# Nanobody Recognition of a Cyanobacterial HicB Antitoxin

The target is a type II toxin-antitoxin system HicB family antitoxin from Cyanobacteriota.

Target sequence: MLEYKGYTAEIEVDIQAGVLHGRVRDIQDVVTFEAETAAELERKFRRCIDVYLEFCQETQQEPNRPGLQPDSKTIALKATPDLCRAADHAGKSIDSWAQDVLSEAARRSLEPFA

Starting nanobody, numbered sequentially along its chain: QVQLVESGGGLVQAGDSLRLSCAASGRNAFPPTMGWFRQAPGKERERVASIDWIEDTIDYADSVKGRFTISRDNAKRTLYLQMNTLKPEDTAVYYCAANYGYYDSYWGQGTQVTVSS

Predicted starting complex, target first:
């Protein structure tokens, strides 16, 4: 997996064209590159990140950062009657209740067995 | 999403000049690869000029080389095509395109350029 300045990329092989297609992961902006060899792939990746950051600076835009800002990975939930009732019972808004419950479930899922 | 809007087309006489503009809007609205294309009636769309930031290169179709100049202004998020010494053969709808390589291309609506004898 390629990594540079906190960015990673996914690679897709196009055998018929004889190229490797790269796309930077986990950002809303579309940042892509192409390479013909694995050795060239890392250089092209680093170059496209540098160009992206330079563009953001020149246009006075904040560059996207993957997974560093919680609001960039918002999920949507349907507020079913059971969810609304559970939140009311806890004295919380549905958003606050859902966040608390999902955060706790995530922690339990990541805990070591002990 | 990127949106591209061309302007600056019109009716001119052979030998005249025109400057086309392509305003880009949306998040990350000035991708590293952009270009100008044209399509004359009854013909296939052809590339006129392209600019590639990653490779730091500019490329022109042979039919316009020496007469047309592509440039960009990142602060204004605008791509330009300066067209000098226009010929009737340059008559076409001109399109601005943003090319993300294999994944996607975005196109403007086009601007008409008509060059009379």
């Amino acid at each position: 997996m390629l990594e540079y300045k906190g960015y990673t990329a996914e690679i897709e092989v196009d055998i018929q064209a004889g190229v490797l297609h790269g796309r930077v992961r986990d950002i809303q902006d579309v940042v892509t590159f192409e390479a013909e060899t694995a050795a060239e792939l890392e250089r092209k990746f680093r170059r496209c990140i540098d160009v992206y950051l330079e563009f953001c600076q020149e246009t006075q835009q904040e560059p996207n950062r993957p997974g560093l800002q919680p609001d960039s990975k918002t999920i949507a939930l349907k507020a079913t009657p059971d969810l609304c009732r559970a939140a009311d019972h806890a004295g919380k808004s549905i958003d606050s209740w859902a966040q608390d419950v999902l955060s706790e479930a995530a922690r339990r899922s990541l805990e070591p067995f002990a | 999403q990127v949106q591209l809007v061309e302007s600056g087309g019109g009716l001119v006489q052979a030998g005249d000049s025109l400057r086309l503009s392509c305003a880009a809007s949306g998040r990350n609205a000035f991708p590293p690869t952009m270009g100008w294309f044209r399509q004359a009636p009854g013909k296939e769309r052809e590339r006129v000029a392209s600019i590639d930031w990653i490779e730091d290169t500019i490329d022109y179709a042979d039919s316009v080389k020496g007469r047309f100049t592509i440039s960009r202004d990142n602060a204004k998020r605008t791509l330009y095509l300066q067209m000098n010494t226009l010929k009737p053969e340059d008559t076409a709808v001109y399109y601005c395109a943003a090319n993300y390589g294999y994944y996607d291309s975005y196109w403007g609506q086009g601007t008409q350029v008509t060059v009379s004898s």

All structures and binding effects described here are computed predictions rather than measurements.

## The CDR loops and the target's loops, strands and helix

Round 1 makes the substitutions Arg27Lys + Tyr100Ser + Tyr102Thr. In CDR1, Arg27 forms a salt bridge with the target's Asp29 and a hydrogen bond to its Glu62 backbone. In CDR3, the Tyr100 backbone bonds to target Thr32, and Tyr102 rests against target His21. If we introduce these changes, we see looser predicted binding. No reliable binding arrangement emerges, so the cause is uncertain, although lysine keeps arginine's charge without its broad hydrogen-bonding group.

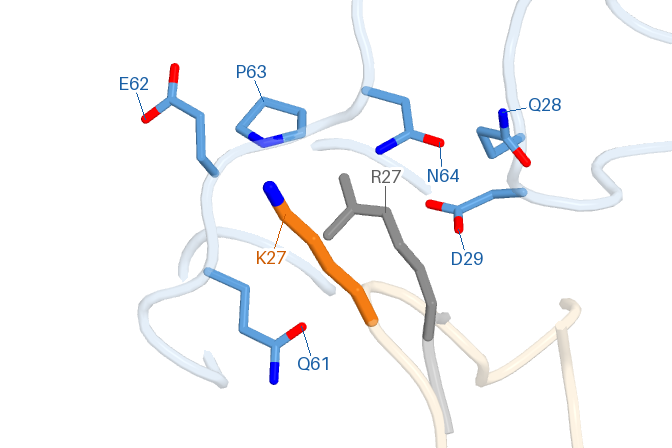
Arg27Lys near target Asp29, Gln61 and Glu62, with the old side chain gray, the new one orange and target residues blue. Each close-up shows one of several predicted models, with close polar atoms joined by dashes; the description keeps to bonds found in a majority of the models.

Round 2, again on the starting design, tests Asn28Met + Tyr102Thr. Asn28 lies against target Asp29 and bonds to the Val30 backbone, while Tyr102 touches target His21. Introducing the pair leaves predicted affinity about unchanged, and it is not kept. Met28 bonds through its backbone to target Gln61, Thr102 has no stable partner, and binder Glu55 stops packing against target Lys44. Neither original side chain seems indispensable here.

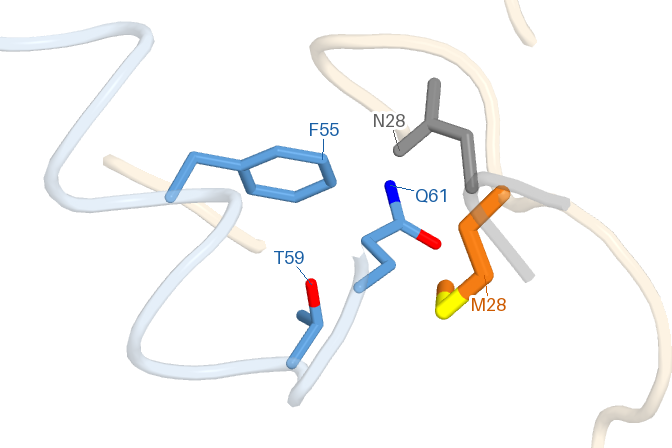
Asn28Met with target Phe55, Thr59 and Gln61.

Round 3 applies Arg27Leu + Tyr100Leu, at the residues that engage target Asp29 and Glu62, and Thr32, respectively. The predicted effect on binding is detrimental. The model cannot place this variant with confidence. Leucine cannot form a salt bridge, which may matter at position 27, but either substitution could be responsible.

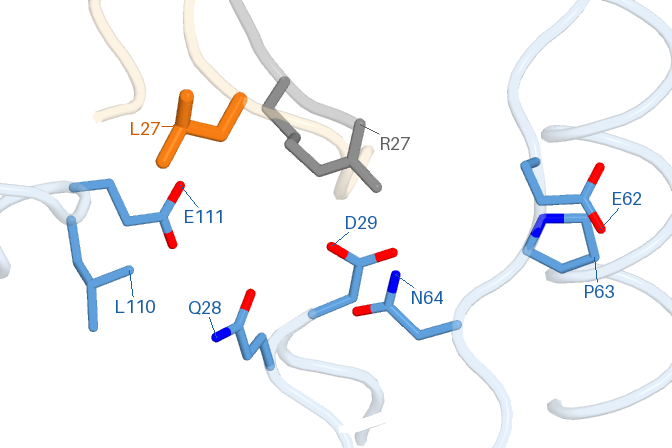
Arg27Leu with target Asp29, Glu62 and their neighbors.

Round 4 tries Ile54Ser + Tyr103Ser. Ile54 of CDR2 sits against Arg47 and Cys48 of the target helix, its backbone bonding to Arg47, while Tyr103 only grazes target Glu12. Modeling suggests that the binder loses affinity. No dependable complex is obtained; a plausible reason is that small, polar serine cannot cover the helix as isoleucine does.

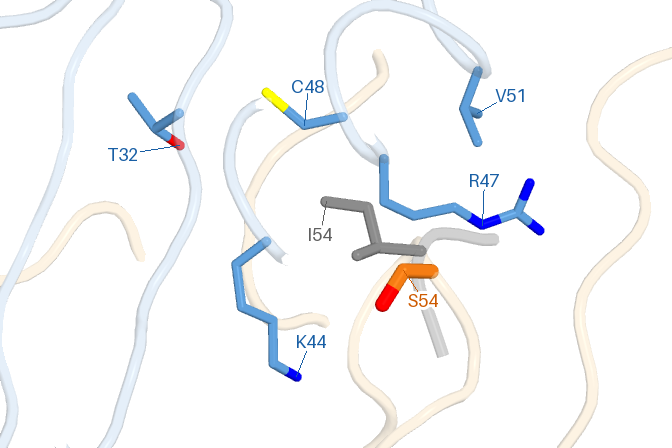
Ile54Ser with target Lys44, Arg47, Cys48 and Val51.

Round 5 brings Asn28Thr + Pro31Ser. Asn28 contacts target Asp29 and Val30, whereas Pro31 has no lasting contact. With these substitutions we see essentially steady predicted binding, and the starting design stays. Thr28 meets target Phe55 and bonds through its backbone to Gln61, but the binder's Trp53 leaves target Phe55 and its Tyr100 loses the bond to Thr32. The gains and losses may cancel.

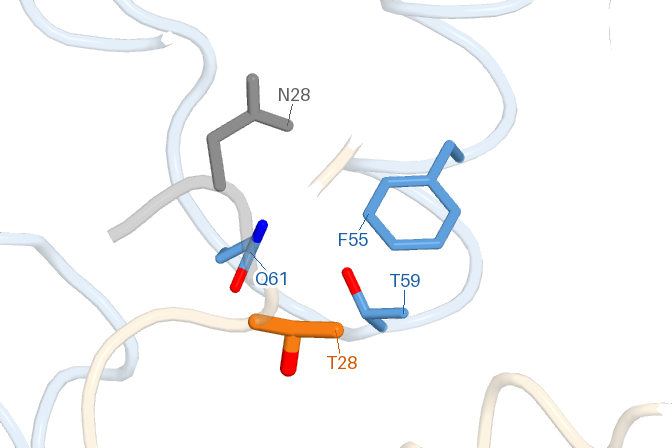
Asn28Thr with target Phe55, Thr59 and Gln61.

Round 6 makes Tyr100Pro + Tyr103Pro, replacing the residue bonded to target Thr32 and the one brushing Glu12. Introducing the prolines leaves computed affinity much the same, and they are not carried forward. Neither holds a target contact, and the nanobody binds in a different orientation, so this result says little about the tyrosines' value in the original one.

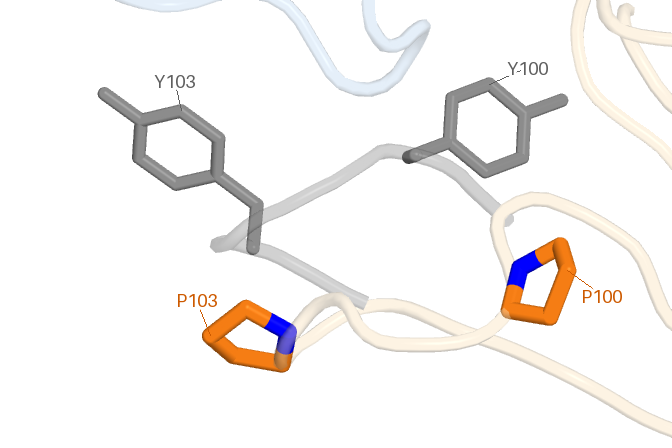
Tyr100Pro + Tyr103Pro, with no target residue near enough to be drawn.

Round 7 tests Phe30Lys + Tyr102Gly, whose original rings lie against target Phe55 and His21, respectively. The modeled effect on binding is unfavorable. The variant finds no convincing position on the target. A charged lysine may suit the nonpolar Phe55 surface poorly, and glycine may loosen CDR3.

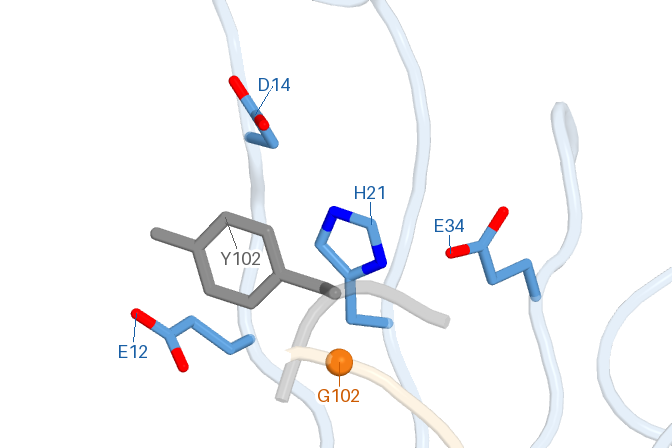
Tyr102Gly, laid onto the earlier complex, with target Glu12, Asp14, His21 and Glu34.

## CDR1, CDR2 and the face of the helix

Round 8 applies Asn28Tyr + Trp53Leu. Asn28 touches target Asp29 and Val30; Trp53 covers target Val51 and Phe55, with a backbone bond to Arg47. Modeling suggests that the binder gains affinity, and this becomes the best design so far. Tyr28 packs against target Asp29, Val31, Tyr52 and Phe55, while Leu53 keeps only the backbone bond. The new ring probably fills a largely hydrophobic patch between loop and helix, though the two substitutions share the credit.

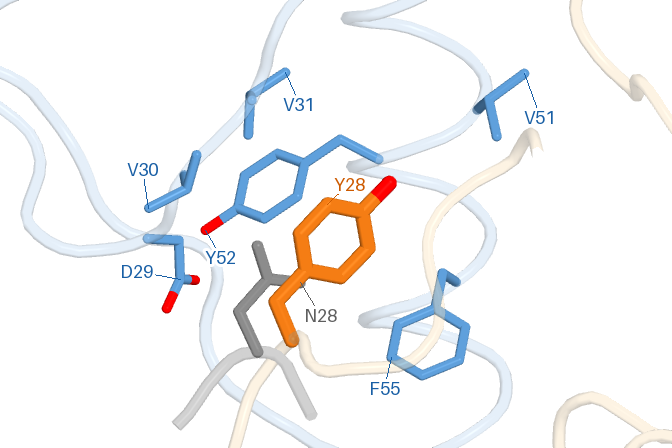
Asn28Tyr with target Asp29, Val31, Tyr52 and Phe55.

Round 9 tries Tyr28Asn + Leu53His + Tyr103Asn. Tyr28 occupies that patch, Leu53 bonds to target Arg47, and Tyr103 now lies on target His21, Arg23 and Thr32. If we introduce all three, predicted binding loosens. Asn28 returns to target Asp29 and Val30, His53 retains the backbone bond, and Asn103 lacks a stable contact. Binder Arg27 also loses a backbone bond to target Gln61. Reduced aromatic packing is a likely explanation.

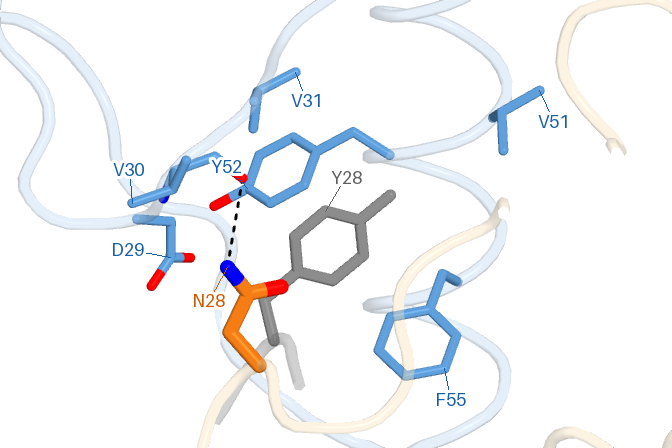
Tyr28Asn with target Asp29, Val30, Val31, Tyr52 and Phe55.

Round 10 brings Phe30Leu + Pro31Ala + Glu55Asp. Phe30 rests on target Phe55, Pro31 has no steady partner, and binder Glu55 pairs with target Arg43 and Lys44. Introducing these substitutions increases predicted affinity, giving a new best design so far. Leu30 and Asp55 preserve the Phe55 contact and the salt bridges, and Ala31 stays clear of the target. Binder Leu53 reaches target Val51, although Tyr28 leaves target Asp29 and Tyr100 leaves Val30. Smaller side chains may seat better against the helix, but the contacts do not clearly explain the gain.

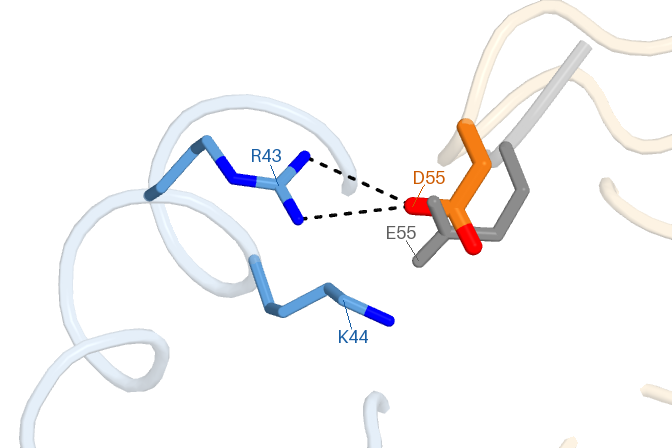
Glu55Asp with target Arg43 and Lys44.

Round 11 makes Tyr28Phe + Tyr102Phe. Tyr28 contacts target Val31, Tyr52 and Phe55; Tyr102 now touches target Ala17 and His21, with a backbone bond to Glu34. The predicted effect on binding is strongly detrimental. Phe28 exchanges Val31 for Asp29, and Phe102 lies on Glu12 and His21 without the Glu34 bond. Binder Pro32, Leu53 and Asn74 also lose helix contacts. Only the hydroxyls are removed, so one or both may help position the loops.

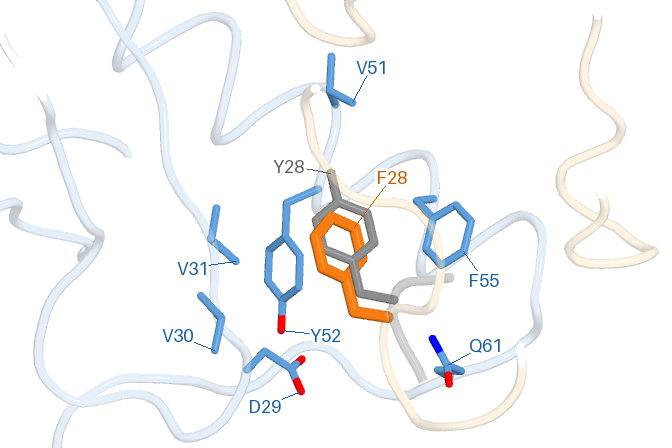
Tyr28Phe with target Asp29, Val31, Tyr52 and Phe55.

Round 12 tests Tyr28His + Asp56Arg. Tyr28 fills the hydrophobic patch, and Asp56 forms a salt bridge with target Arg47. Modeling suggests that the binder loses much of its affinity. His28 merely skims target Asp29 and Val30. Arg56 finds a salt bridge with target Glu54 but sits near the like charge of Arg47, and framework residues Asn74 and Arg77 lose packing on the helix. Repulsion and the vacated patch probably both contribute.

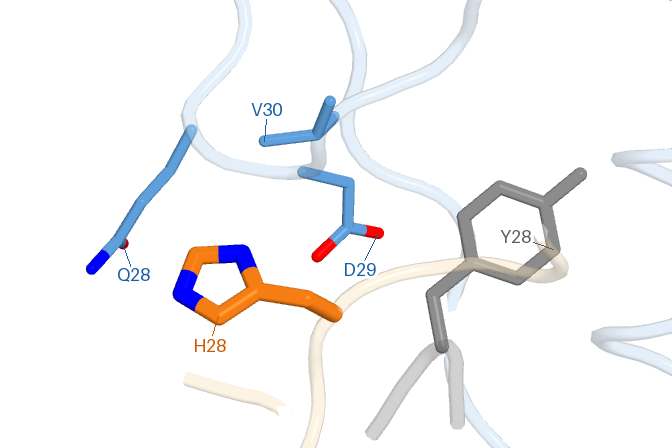
Tyr28His with target Gln28, Asp29 and Val30.

Round 13 applies Leu53Trp + Asp55Glu, restoring two starting residues. Leu53 contacts target Arg47 and Val51, and Asp55 pairs with target Arg43 and Lys44. With this pair we see much looser predicted binding. Glu55 keeps the salt bridges, but Trp53 hardly reaches Arg47 or Val51, and the backbone bond to Arg47 passes to binder Ile54. Tryptophan packs here in the starting design, so its bulk may fit poorly only alongside the altered CDR1; the longer glutamate could also contribute.

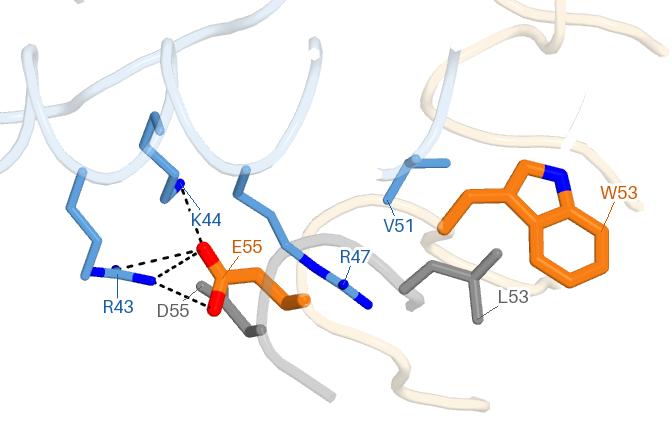
Leu53Trp + Asp55Glu with target Arg43, Lys44, Arg47 and Val51.

## The CDR loops along the strands and adjoining surface

Round 14 tries Tyr28Phe + Leu30Phe + Tyr102Gly. Tyr28 and Leu30 share target Phe55, while Tyr102 engages target Ala17, His21 and Glu34. Introducing these changes sharply decreases predicted affinity. Phe30 takes over the target's Val31, Tyr52 and Phe55 and reaches Val51, leaving Phe28 without a stable contact. Gly102 is only marginally in touch with the strands. The two rings appear to compete for one site, while CDR3 loses support.

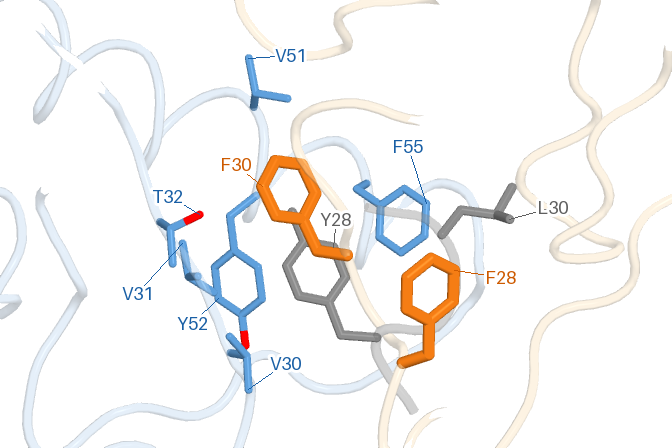
Tyr28Phe + Leu30Phe with target Val31, Val51, Tyr52 and Phe55.

Round 15 brings Tyr28Arg + Tyr100Phe. Tyr28 packs on target Val31, Tyr52 and Phe55, and the Tyr100 backbone bonds to target Thr32. The computed effect on binding is severely detrimental. No trustworthy complex results. Phenylalanine could in principle keep a backbone bond, so a charge at the hydrophobic patch is the likelier cause, though this remains an inference.

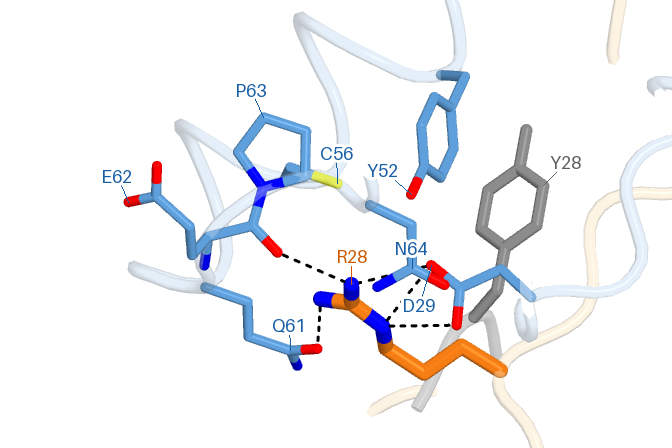
Tyr28Arg with target Asp29, Tyr52, Cys56 and Gln61.

Round 16 makes Thr33Ile + Asn99Arg, in CDR1 and CDR3, where neither original residue holds a target contact. Modeling suggests that the binder gains affinity, and this is now the best design so far. Arg99 forms a salt bridge with target Glu34, while binder Tyr102 gives up His21. The new charge pair is the apparent reason, although Ile33, still away from the target, might help shape the loops.

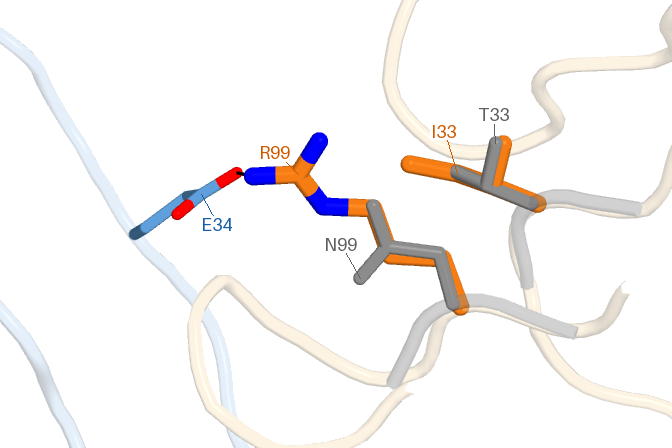
Thr33Ile + Asn99Arg with target Glu34.

Round 17 tests Pro32Asp + Asp56Ser. Pro32 lies against target Val51, and Asp56 pairs with target Arg47. If we introduce both, predicted binding becomes far looser. Asp32 only brushes target Thr32, Ser56 has no stable partner, and the nanobody shifts. Binder Leu30 gains helix contacts, but Arg27 loses packing on target Asp29 and Tyr28 leaves Val31. Removing both a nonpolar contact and a salt bridge probably unseats the binder.

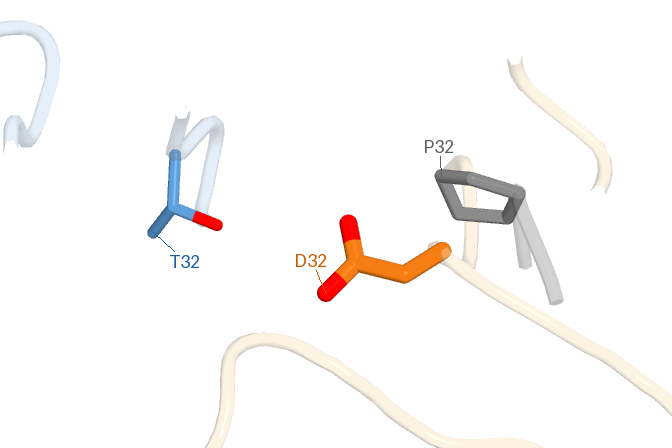
Pro32Asp with target Thr32.

## What the target asks of a binder

The best design overall comes from round 16 and carries Asn28Tyr + Phe30Leu + Pro31Ala + Thr33Ile + Trp53Leu + Glu55Asp + Asn99Arg. It is predicted to bind far better than the starting nanobody, with a confidently modeled interface.

Final sequence: QVQLVESGGGLVQAGDSLRLSCAASGRYALAPIMGWFRQAPGKERERVASIDLIDDTIDYADSVKGRFTISRDNAKRTLYLQMNTLKPEDTAVYYCAARYGYYDSYWGQGTQVTVSS

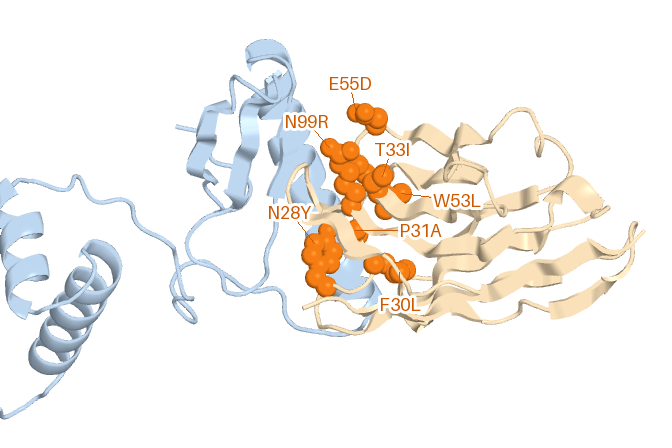
The final complex, with the target pale blue, the binder pale orange and side chains that differ from the start as orange spheres.

The predictions favor a hydrophobic center. Binder Tyr28 covers target Val31, Tyr52 and Phe55, supported by compact nonpolar side chains: Leu30 on Phe55, Pro32 and Leu53 on Val51, and Ile54 against Lys44, Arg47 and Cys48.

Around this center they favor complementary charges. Binder Asp55 and Asp56 face the helix's Arg43, Lys44 and Arg47, while binder Arg27 and Arg99 meet target Asp29 and Glu34. CDR3 tyrosines 100, 102 and 103 line the strands, bonding to target Thr32 and Glu34 through their backbones and to Asp14, respectively. Framework Asn74 and Arg77 add hydrogen bonds to target Glu58 and Gln61.

The predictions argue against replacing Tyr28, even with phenylalanine, restoring large rings at 30 or 53 once it is present, placing charges at 28, 30 or 32, and removing or reversing the charge at 56. Because every round changes several residues, these preferences are inferred from combinations, and none is established for a substitution alone.